# Antibody swaps against a Priestia DUF4183 protein

The target was a DUF4183 domain-containing protein from Priestia, possibly a single domain of it. Its site was an acidic patch of two loops and their adjoining strands.

Target sequence: MATTSLLYVTSSDGEKLEYTDSDASPNSETNEILSPSEVSYINLFINGMIQPQSNYTVEKGKLVLNEPLEETTPIVLQFIIIN

Starting antibody Fv: VH: QVQLQESGAELVRPGASVKLSCKASGYTFTHHTFNWVKQRPGQGLEWIGNIIAKSGKINYNQKFKDKATLTVDKSSNTAYIQLSSPTSEDSAVYYCTRTEEMKQYWGQGTTLTVSA VL: DIQLTQSPALMSASPGEKVTMTCSASSSSSMGYWYQQKPRSSPKPWIYLSYNLASGVPARFSGSGSGTSYSLTISSMEAEDAATYYCQQRPSYVRTFGGGTKLELK

Backbone model:
């Protein structure tokens, strides 16, 4: 049983709620935001803090937050795939 | 291709309430925050406020909180600004904008003229 | 509420000259944003998060910021750069524009 972890990394501009594949920083392991149906598990970290799933939604190519973050706040979306 | 299409130019008399619209297309309306910006002729930009389309939560510039009312209509993908009791000071171009860091989208602007 | 003071309000530059304009903020905790506006046009995003060029902005433009002072620099003026430039800050959930710097071709 193999586990793969892929990170999508970005940061806030102080206003943005919707993040797409094109918002990935160069430091990301993937430029693609995977659908929950394509992976085993998804975690969201805001400023290093794991978020409850009620604070966001994920669909293929999109991460949507309920409220804007302070500018420059680091955002990490982790996709876990268990084969 | 994201578009913000603002309503046409308006000519109103002082005191006659006016409502300007900004119709969004090419994306999911409820995933964004919409800003309104005022620019008087030959003058700079003033931020009026913004509205989170999903929740309807509004942030106002304190200067405009008694002048402007921001709303959204999710069924028509349209953001609105209503101006109460317009005066000649309200004659301006009004822009709606949706912001993403590298792809900020601005409407074409609506010219409001408040005649004497 | 944050106050932004842009300076100068009006400036001229000949082709090839280095241009620098500034934006002073009353608070040091926010990044700087810049917009270019030409007559009869909507403002265009130009610089975001103090240092980054928006898509399509020529490499001769750069931004910098330190504390409450932010600047936009053009390394070599070109005729198409004549425009009004506005700075903006986004503290918390409030947005503030500076008064603008009008840059004219000399």
């Amino acid at each position: 049983m193999a586990t793969t972890s892929l990170l999508y990394v970005t940061s806030s501009d102080g206003e943005k709620l919707e993040y797409t594949d094109s918002d990935a920083s160069p430091n990301s392991e993937t430029n693609e935001i995977l659908s929950p149906s394509e992976v085993s598990y998804i975690n969201l970290f805001i400023n290093g803090m794991i978020q409850p799933q009620s604070n966001y939604t994920v669909e293929k190519g999109k991460l949507v937050l309920n409220e804007p973050l302070e500018e420059t706040t680091p955002i990490v979306l982790q996709f876990i795939i268990i084969n | 291709q994201v578009q913000l299409q603002e309503s046409g130019a308006e000519l109103v008399r002082p005191g006659a309430s006016v409502k300007l619209s900004c119709k969004a297309s090419g994306y999911t309306f409820t995933h964004h925050t919409f800003n309104w910006v005022k620019q008087r002729p030959g003058q700079g930009l003033e931020w009026i406020g913004n509205i989170i389309a999903k929740s309807g939560k509004i942030n106002y510039n304190q200067k405009f909180k008694d002048k402007a009312t921001l709303t959204v209509d999710k069924s028509s993908n349209t953001a609105y600004i209503q101006l109460s009791s317009p005066t000649s000071e309200d004659s301006a171009v009004y822009y709606c904008t949706r912001t993403e860091e590298m792809k900020q989208y601005w409407g074409q602007g609506t010219t409001l003229t408040v005649s004497a | 509420d944050i106050q932004l003071t842009q300076s100068p309000a009006l400036m001229s530059a000949s082709p090839g000259e280095k241009v620098t304009m500034t934006c002073s903020a009353s608070s040091s905790s926010s990044m700087g944003y810049w917009y270019q506006q030409k007559p009869r046009s909507s403002p265009k995003p130009w610089i975001y998060l103090s240092y980054n060029l928006a898509s399509g902005v020529p490499a001769r433009f750069s931004g910098s910021g330190s504390g409450t002072s932010y600047s936009l620099t053009i390394s070599s003026m070109e005729a198409e750069d004549a425009a009004t430039y506005y700075c903006q800050q986004r503290p918390s959930y409030v947005r503030t524009f500076g008064g603008g710097t009008k840059l004219e071709l000399k």

Nothing was measured experimentally; all structures and binding effects were computational predictions. Numbering is sequential along each chain. Antibody residues are marked VH or VL, and unmarked residues belong to the target.

The site spanned Asp13 to Glu18 and Val64 to Thr72. At the outset, VH Asn35, VH Thr99 and VL Arg95 met Glu15, while the first VL binding loop, CDR-L1, met Glu71. Each step began from the parent sequence, the best design up to that point.

1. The first swap, VL Ser30→Lys, replaced a CDR-L1 serine that hydrogen-bonded to Glu71. Predicted affinity improved over the parent sequence, and the swap was kept. The lysine only grazed Glu70 and Glu71, while VL Ser92 gained a backbone hydrogen bond to Glu70. A positive charge probably suited the two neighbouring carboxylates even without close contact.

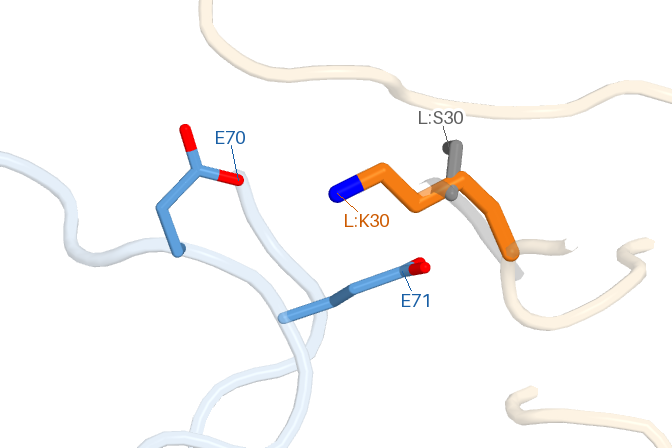
VL Ser30→Lys near Glu70 and Glu71, with the old side chain gray, the new one orange and target residues blue. In every panel, a dashed line is a polar contact in that particular model; the text follows the consensus of the predictions, so the two can differ.

2. VH His32→Tyr in CDR-H1 was paired with VL Pro91→Ser in CDR-L3. The histidine lay against Glu18; the proline had no lasting target contact. Relative to the parent sequence, the pair was expected to bind far worse and was discarded. No reliable bound arrangement emerged. Losing proline may have loosened its loop, but this step could not separate the two swaps.

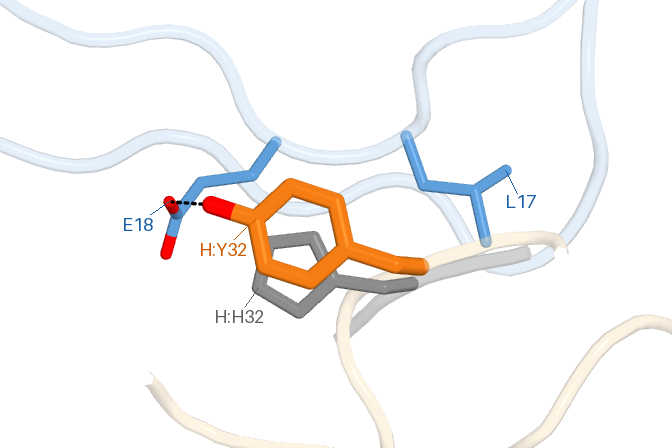
VH His32→Tyr with Leu17 and Glu18.

3. This step combined VH His31→Tyr in CDR-H1 with VH Thr99→Phe and VH Glu101→Ser in CDR-H3. The histidine hydrogen-bonded to Glu18 and touched Val64, the threonine rested on Glu15, and the glutamate brushed Lys16 and Thr20. The prediction was enhanced binding, and all three were carried forward. The tyrosine covered Glu18 and Val64 and hydrogen-bonded to Glu59, the phenylalanine lay against Glu15, and the serine formed two hydrogen bonds with Asp13. VH Glu100 no longer sat near Glu18, though VL Arg90 lost a salt bridge to Glu15. Reduced charge repulsion plausibly helped, but no swap could be credited alone.

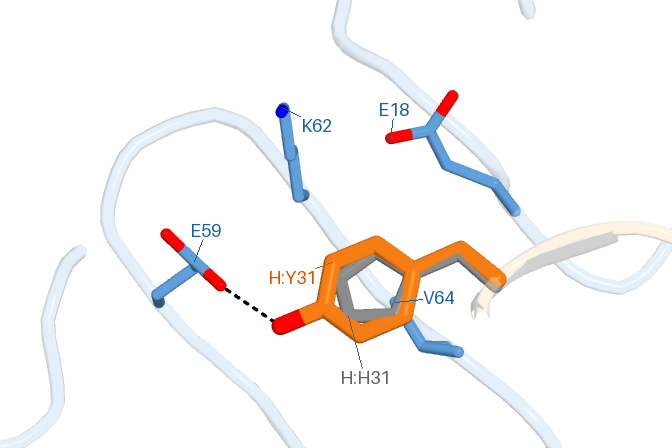
VH His31→Tyr among Glu18, Glu59, Lys62 and Val64.

4. VH Lys57→Asn replaced a CDR-H2 lysine that just reached Glu67. Computed affinity stayed about level, and the parent sequence was retained. The asparagine hydrogen-bonded to Glu67, perhaps trading a loose charge attraction for a bond of similar worth.

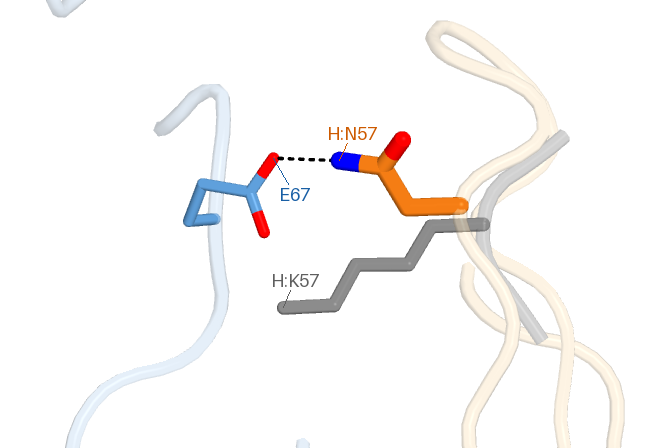
VH Lys57→Asn beside Glu67.

5. VL Tyr33→Thr changed a CDR-L1 residue that leaned on Asp13 and hydrogen-bonded to its backbone and to Glu71. Relative to the parent sequence, modelled binding was far worse, and the swap was dropped. The complex could not be placed with confidence. Threonine was probably too short to bridge the two target loops.

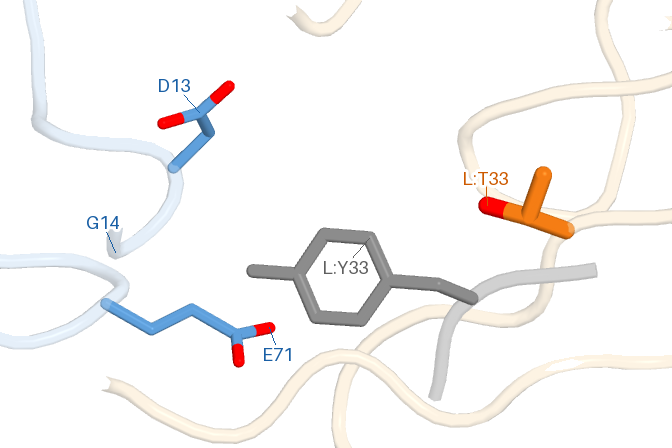
VL Tyr33→Thr with Asp13, Gly14 and Glu71.

6. VH Asn35→Glu in CDR-H1 came with VL Arg95→Lys in CDR-L3. The asparagine hydrogen-bonded to Glu15, and the arginine both salt-bridged Glu15 and hydrogen-bonded to the Gly14 backbone. The prediction was sharply reduced binding, so neither was kept. There was no dependable pose to inspect. The new acid may have repelled Glu15, and lysine may have failed to reproduce arginine's two-way grip.

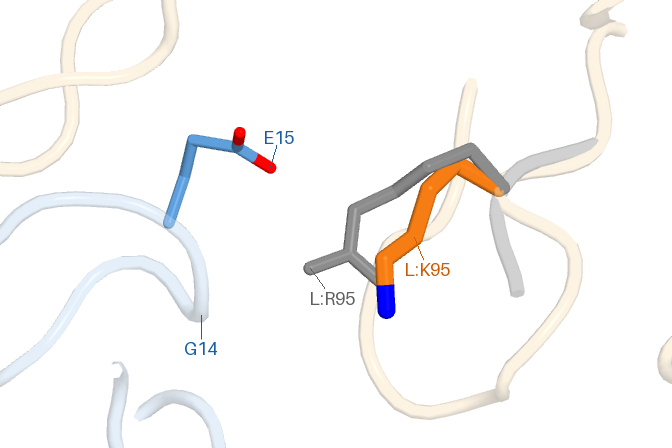
VL Arg95→Lys, overlaid on the parent pose, with Gly14 and Glu15.

7. VH Ser101→Gln accompanied VL Lys30→Asn. The serine hydrogen-bonded to Asp13, and the lysine by now salt-bridged Glu70 and lay along Glu71. Predicted affinity diminished, and the parent sequence stood. The glutamine touched Asp13 without hydrogen bonds, while the asparagine made no stable contact. Either loss could have explained the decline.

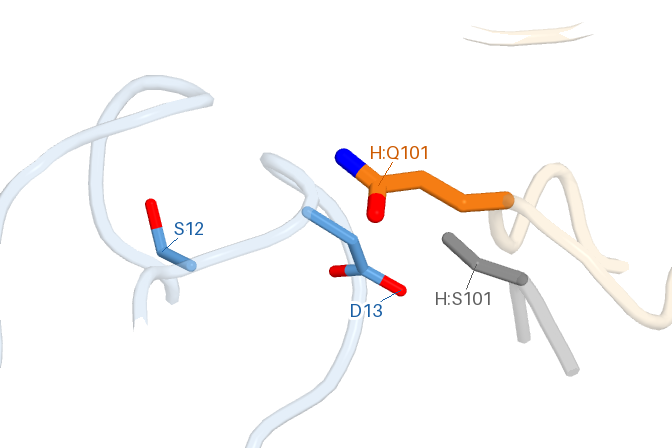
VH Ser101→Gln near Ser12 and Asp13.

8. VH Thr33→Tyr and VH Phe34→Met altered adjacent CDR-H1 residues. The threonine touched Glu15; the phenylalanine had no regular target contact. The pair was expected to bind better than the parent sequence and was adopted. The pose shifted, with the tyrosine lying against Glu15 and Pro68 and its backbone hydrogen-bonding to that of Glu15. VH Tyr31 paired likewise with Leu17, VH His32 reached Lys16, and VH Ile52 met Leu17. These gains apparently outweighed hydrogen bonds lost from VH Tyr31 to Glu59 and from VH Ser101 to Asp13. The methionine stayed off the target, although it might have helped reshape the loop.

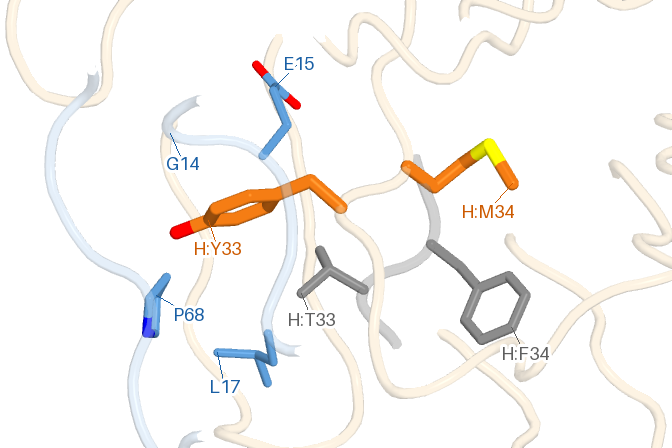
VH Thr33→Tyr and VH Phe34→Met with Gly14, Glu15, Leu17 and Pro68.

9. VH Phe99→Leu was joined by VL Ser92→Ile and VL Tyr93→Trp in CDR-L3. The phenylalanine rested on Glu15, the serine grazed Glu70, and the tyrosine brushed Pro68 and Glu70. The prediction was much weaker binding, and the set was rejected. The leucine made a backbone hydrogen bond to Glu15, the isoleucine lay along Pro68 to Glu70, and the tryptophan met Pro68. However, VH Tyr33 lost its backbone bond to Glu15, and the charge of VH Glu100 approached that same acid. These changes may have cost more than the added contacts returned.

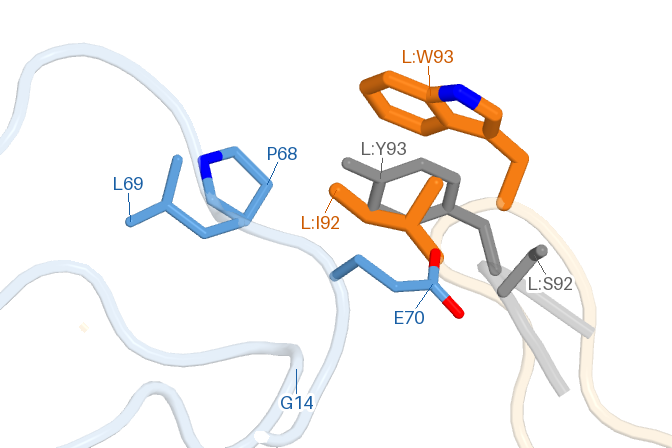
VL Ser92→Ile and VL Tyr93→Trp with Gly14, Pro68, Leu69 and Glu70.

10. VH Ala53→Pro changed a CDR-H2 residue without persistent target contact. Computed affinity fell below that of the parent sequence, so alanine stayed. The proline also made no lasting contact, but neighbouring VH Lys54 came away from Val64. The rigid ring may have distorted the loop.

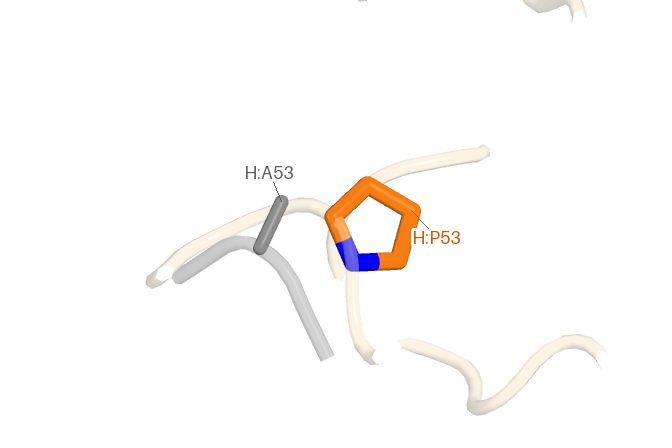
VH Ala53→Pro, with no target residue near enough to draw.

11. VH Phe99→Leu returned, now with VL Tyr93→Ser. As before, the phenylalanine met Glu15 and the tyrosine skimmed Pro68 and Glu70. Relative to the parent sequence, expected binding was about the same, and neither swap was adopted. The leucine scarcely reached Glu15, the serine had no steady partner, and VH Lys54 left Val64. Neither ring appeared essential, which suggested that the VL swaps lay behind the loss in step 9.

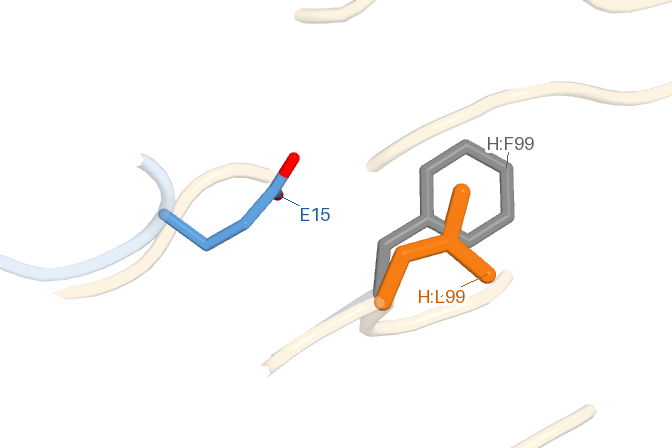
VH Phe99→Leu beside Glu15.

12. VH Tyr33→Lys replaced the residue that lay against Glu15 and Pro68 and paired with the Glu15 backbone. The prediction was greatly reduced binding, and tyrosine was retained. No trustworthy pose was found. Despite the nearby acid, a flexible positive side chain seemed a poor substitute for a broad ring.

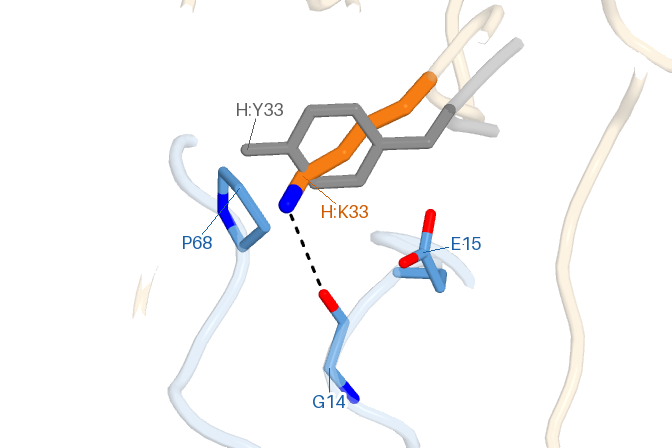
VH Tyr33→Lys with Gly14, Glu15 and Pro68.

13. VL Ser92→Ile was tried alone, replacing the serine that grazed Glu70. Predicted affinity diminished steeply, and the parent sequence stood. The isoleucine pressed against Glu70, and VH Glu100 lost contact with Glu15. A branched hydrophobic group may have shielded Glu70 from water without offering a hydrogen bond. This swap alone could have accounted for step 9.

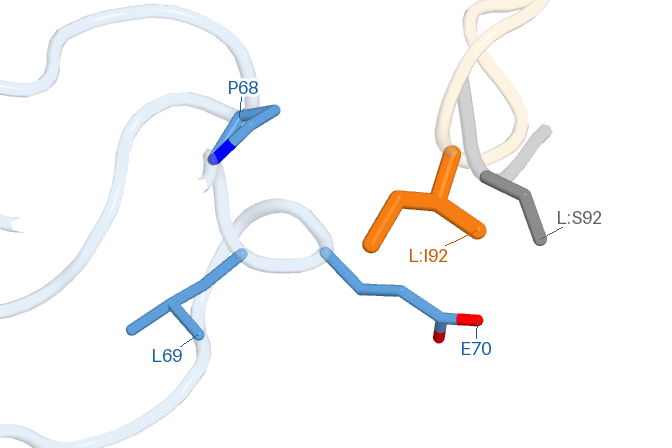
VL Ser92→Ile near Pro68, Leu69 and Glu70, with the parent overlaid on the new pose.

14. VH Glu100→Asn and VH Lys103→Thr in CDR-H3 were combined with VL Arg90→Tyr in CDR-L3. The glutamate touched Glu15, Lys16 and the like-charged Asp13. The lysine grazed Ser22, and the arginine brushed Asp13, Glu15 and Glu71. The variant was expected to bind far worse than the parent sequence and was set aside. Its pose was uncertain. Removing two positive charges may have outweighed removing one acid, though the cause was not isolated.

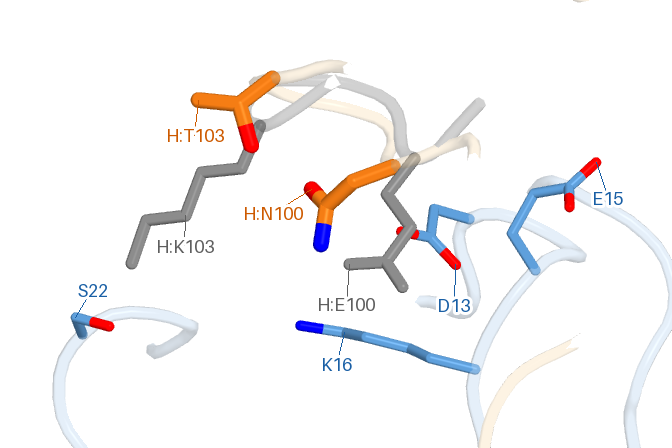
VH Glu100→Asn and VH Lys103→Thr, overlaid on the parent pose, with Asp13, Glu15, Lys16 and Ser22.

15. VH His32→Tyr was tried alone. The histidine now touched Lys16 and hydrogen-bonded to Glu18. The prediction was enhanced binding, and the swap was kept. The tyrosine preserved both interactions, while VH Glu100 withdrew from Glu15 and Lys16; these contacts did not clearly explain the gain. The loss in step 2 therefore probably reflected VL Pro91→Ser or the different surrounding sequence.

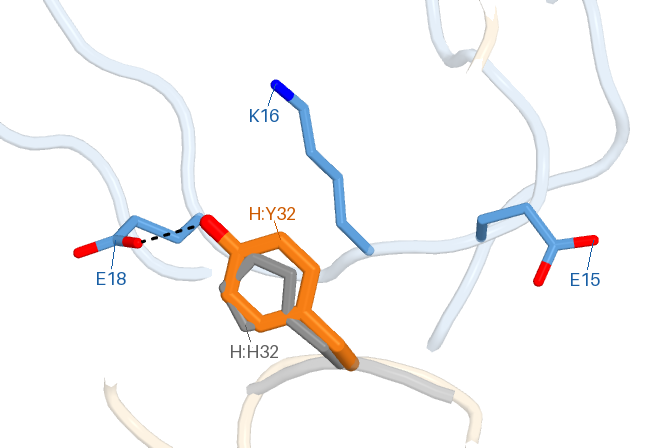
VH His32→Tyr with Glu15, Lys16 and Glu18.

16. VL Leu49→Phe changed a CDR-L2 residue with no consistent target contact. Modelled affinity was essentially retained, and the parent sequence stayed. The ring only skimmed Glu71, presumably too lightly to matter.

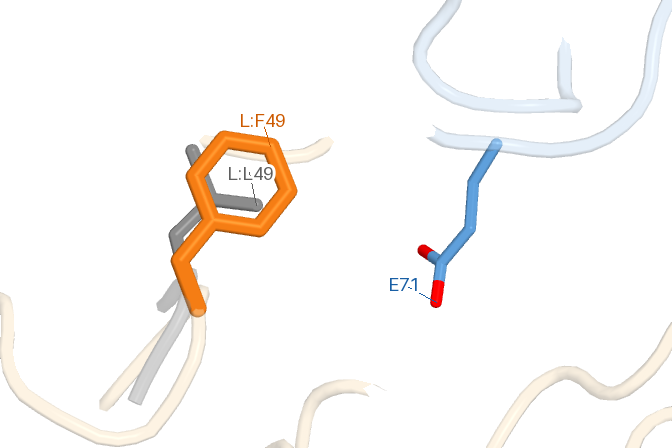
VL Leu49→Phe beside Glu71.

The best design came from step 15. It carried VH His31→Tyr, VH His32→Tyr, VH Thr33→Tyr, VH Phe34→Met, VH Thr99→Phe, VH Glu101→Ser and VL Ser30→Lys. It was predicted to bind far better than the start, with a confidently modelled interface.

Final sequence: VH: QVQLQESGAELVRPGASVKLSCKASGYTFTYYYMNWVKQRPGQGLEWIGNIIAKSGKINYNQKFKDKATLTVDKSSNTAYIQLSSPTSEDSAVYYCTRFESMKQYWGQGTTLTVSA VL: DIQLTQSPALMSASPGEKVTMTCSASSSSKMGYWYQQKPRSSPKPWIYLSYNLASGVPARFSGSGSGTSYSLTISSMEAEDAATYYCQQRPSYVRTFGGGTKLELK

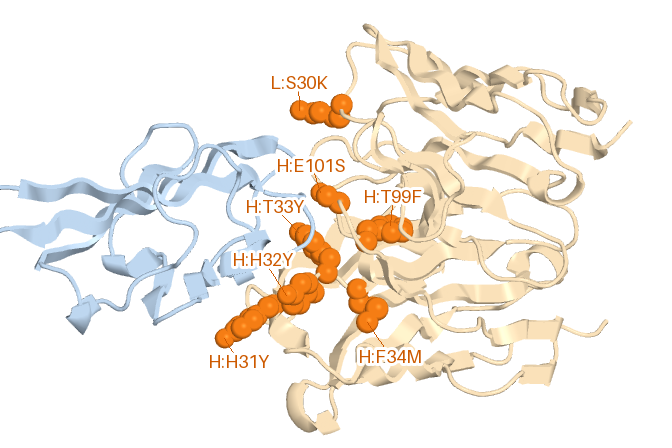
The final complex, with the target pale blue, the antibody pale orange and changed side chains as orange spheres.

Overall, the predictions favored tyrosines at VH 31 to 33, covering Glu15, Lys16, Glu18, Val64 and Pro68 while the loop backbone paired with the target's. They favored hydrogen-bond donors and positive charge around the acids: VH Asn35 and VL Arg95 at Glu15, VL Lys30 and a small polar VL Ser92 at Glu70, and VL Tyr33 at Glu71. VH 57, VH 99, VL 49 and VL 93 appeared more tolerant. The changes to avoid were loss of the ring at position 33 of either chain, hydrophobic bulk at VL 92 and proline at VH 53. Less certainly, since they came in combination, the predictions also argued against adding an acid beside Glu15 or removing positive charges that faced the site.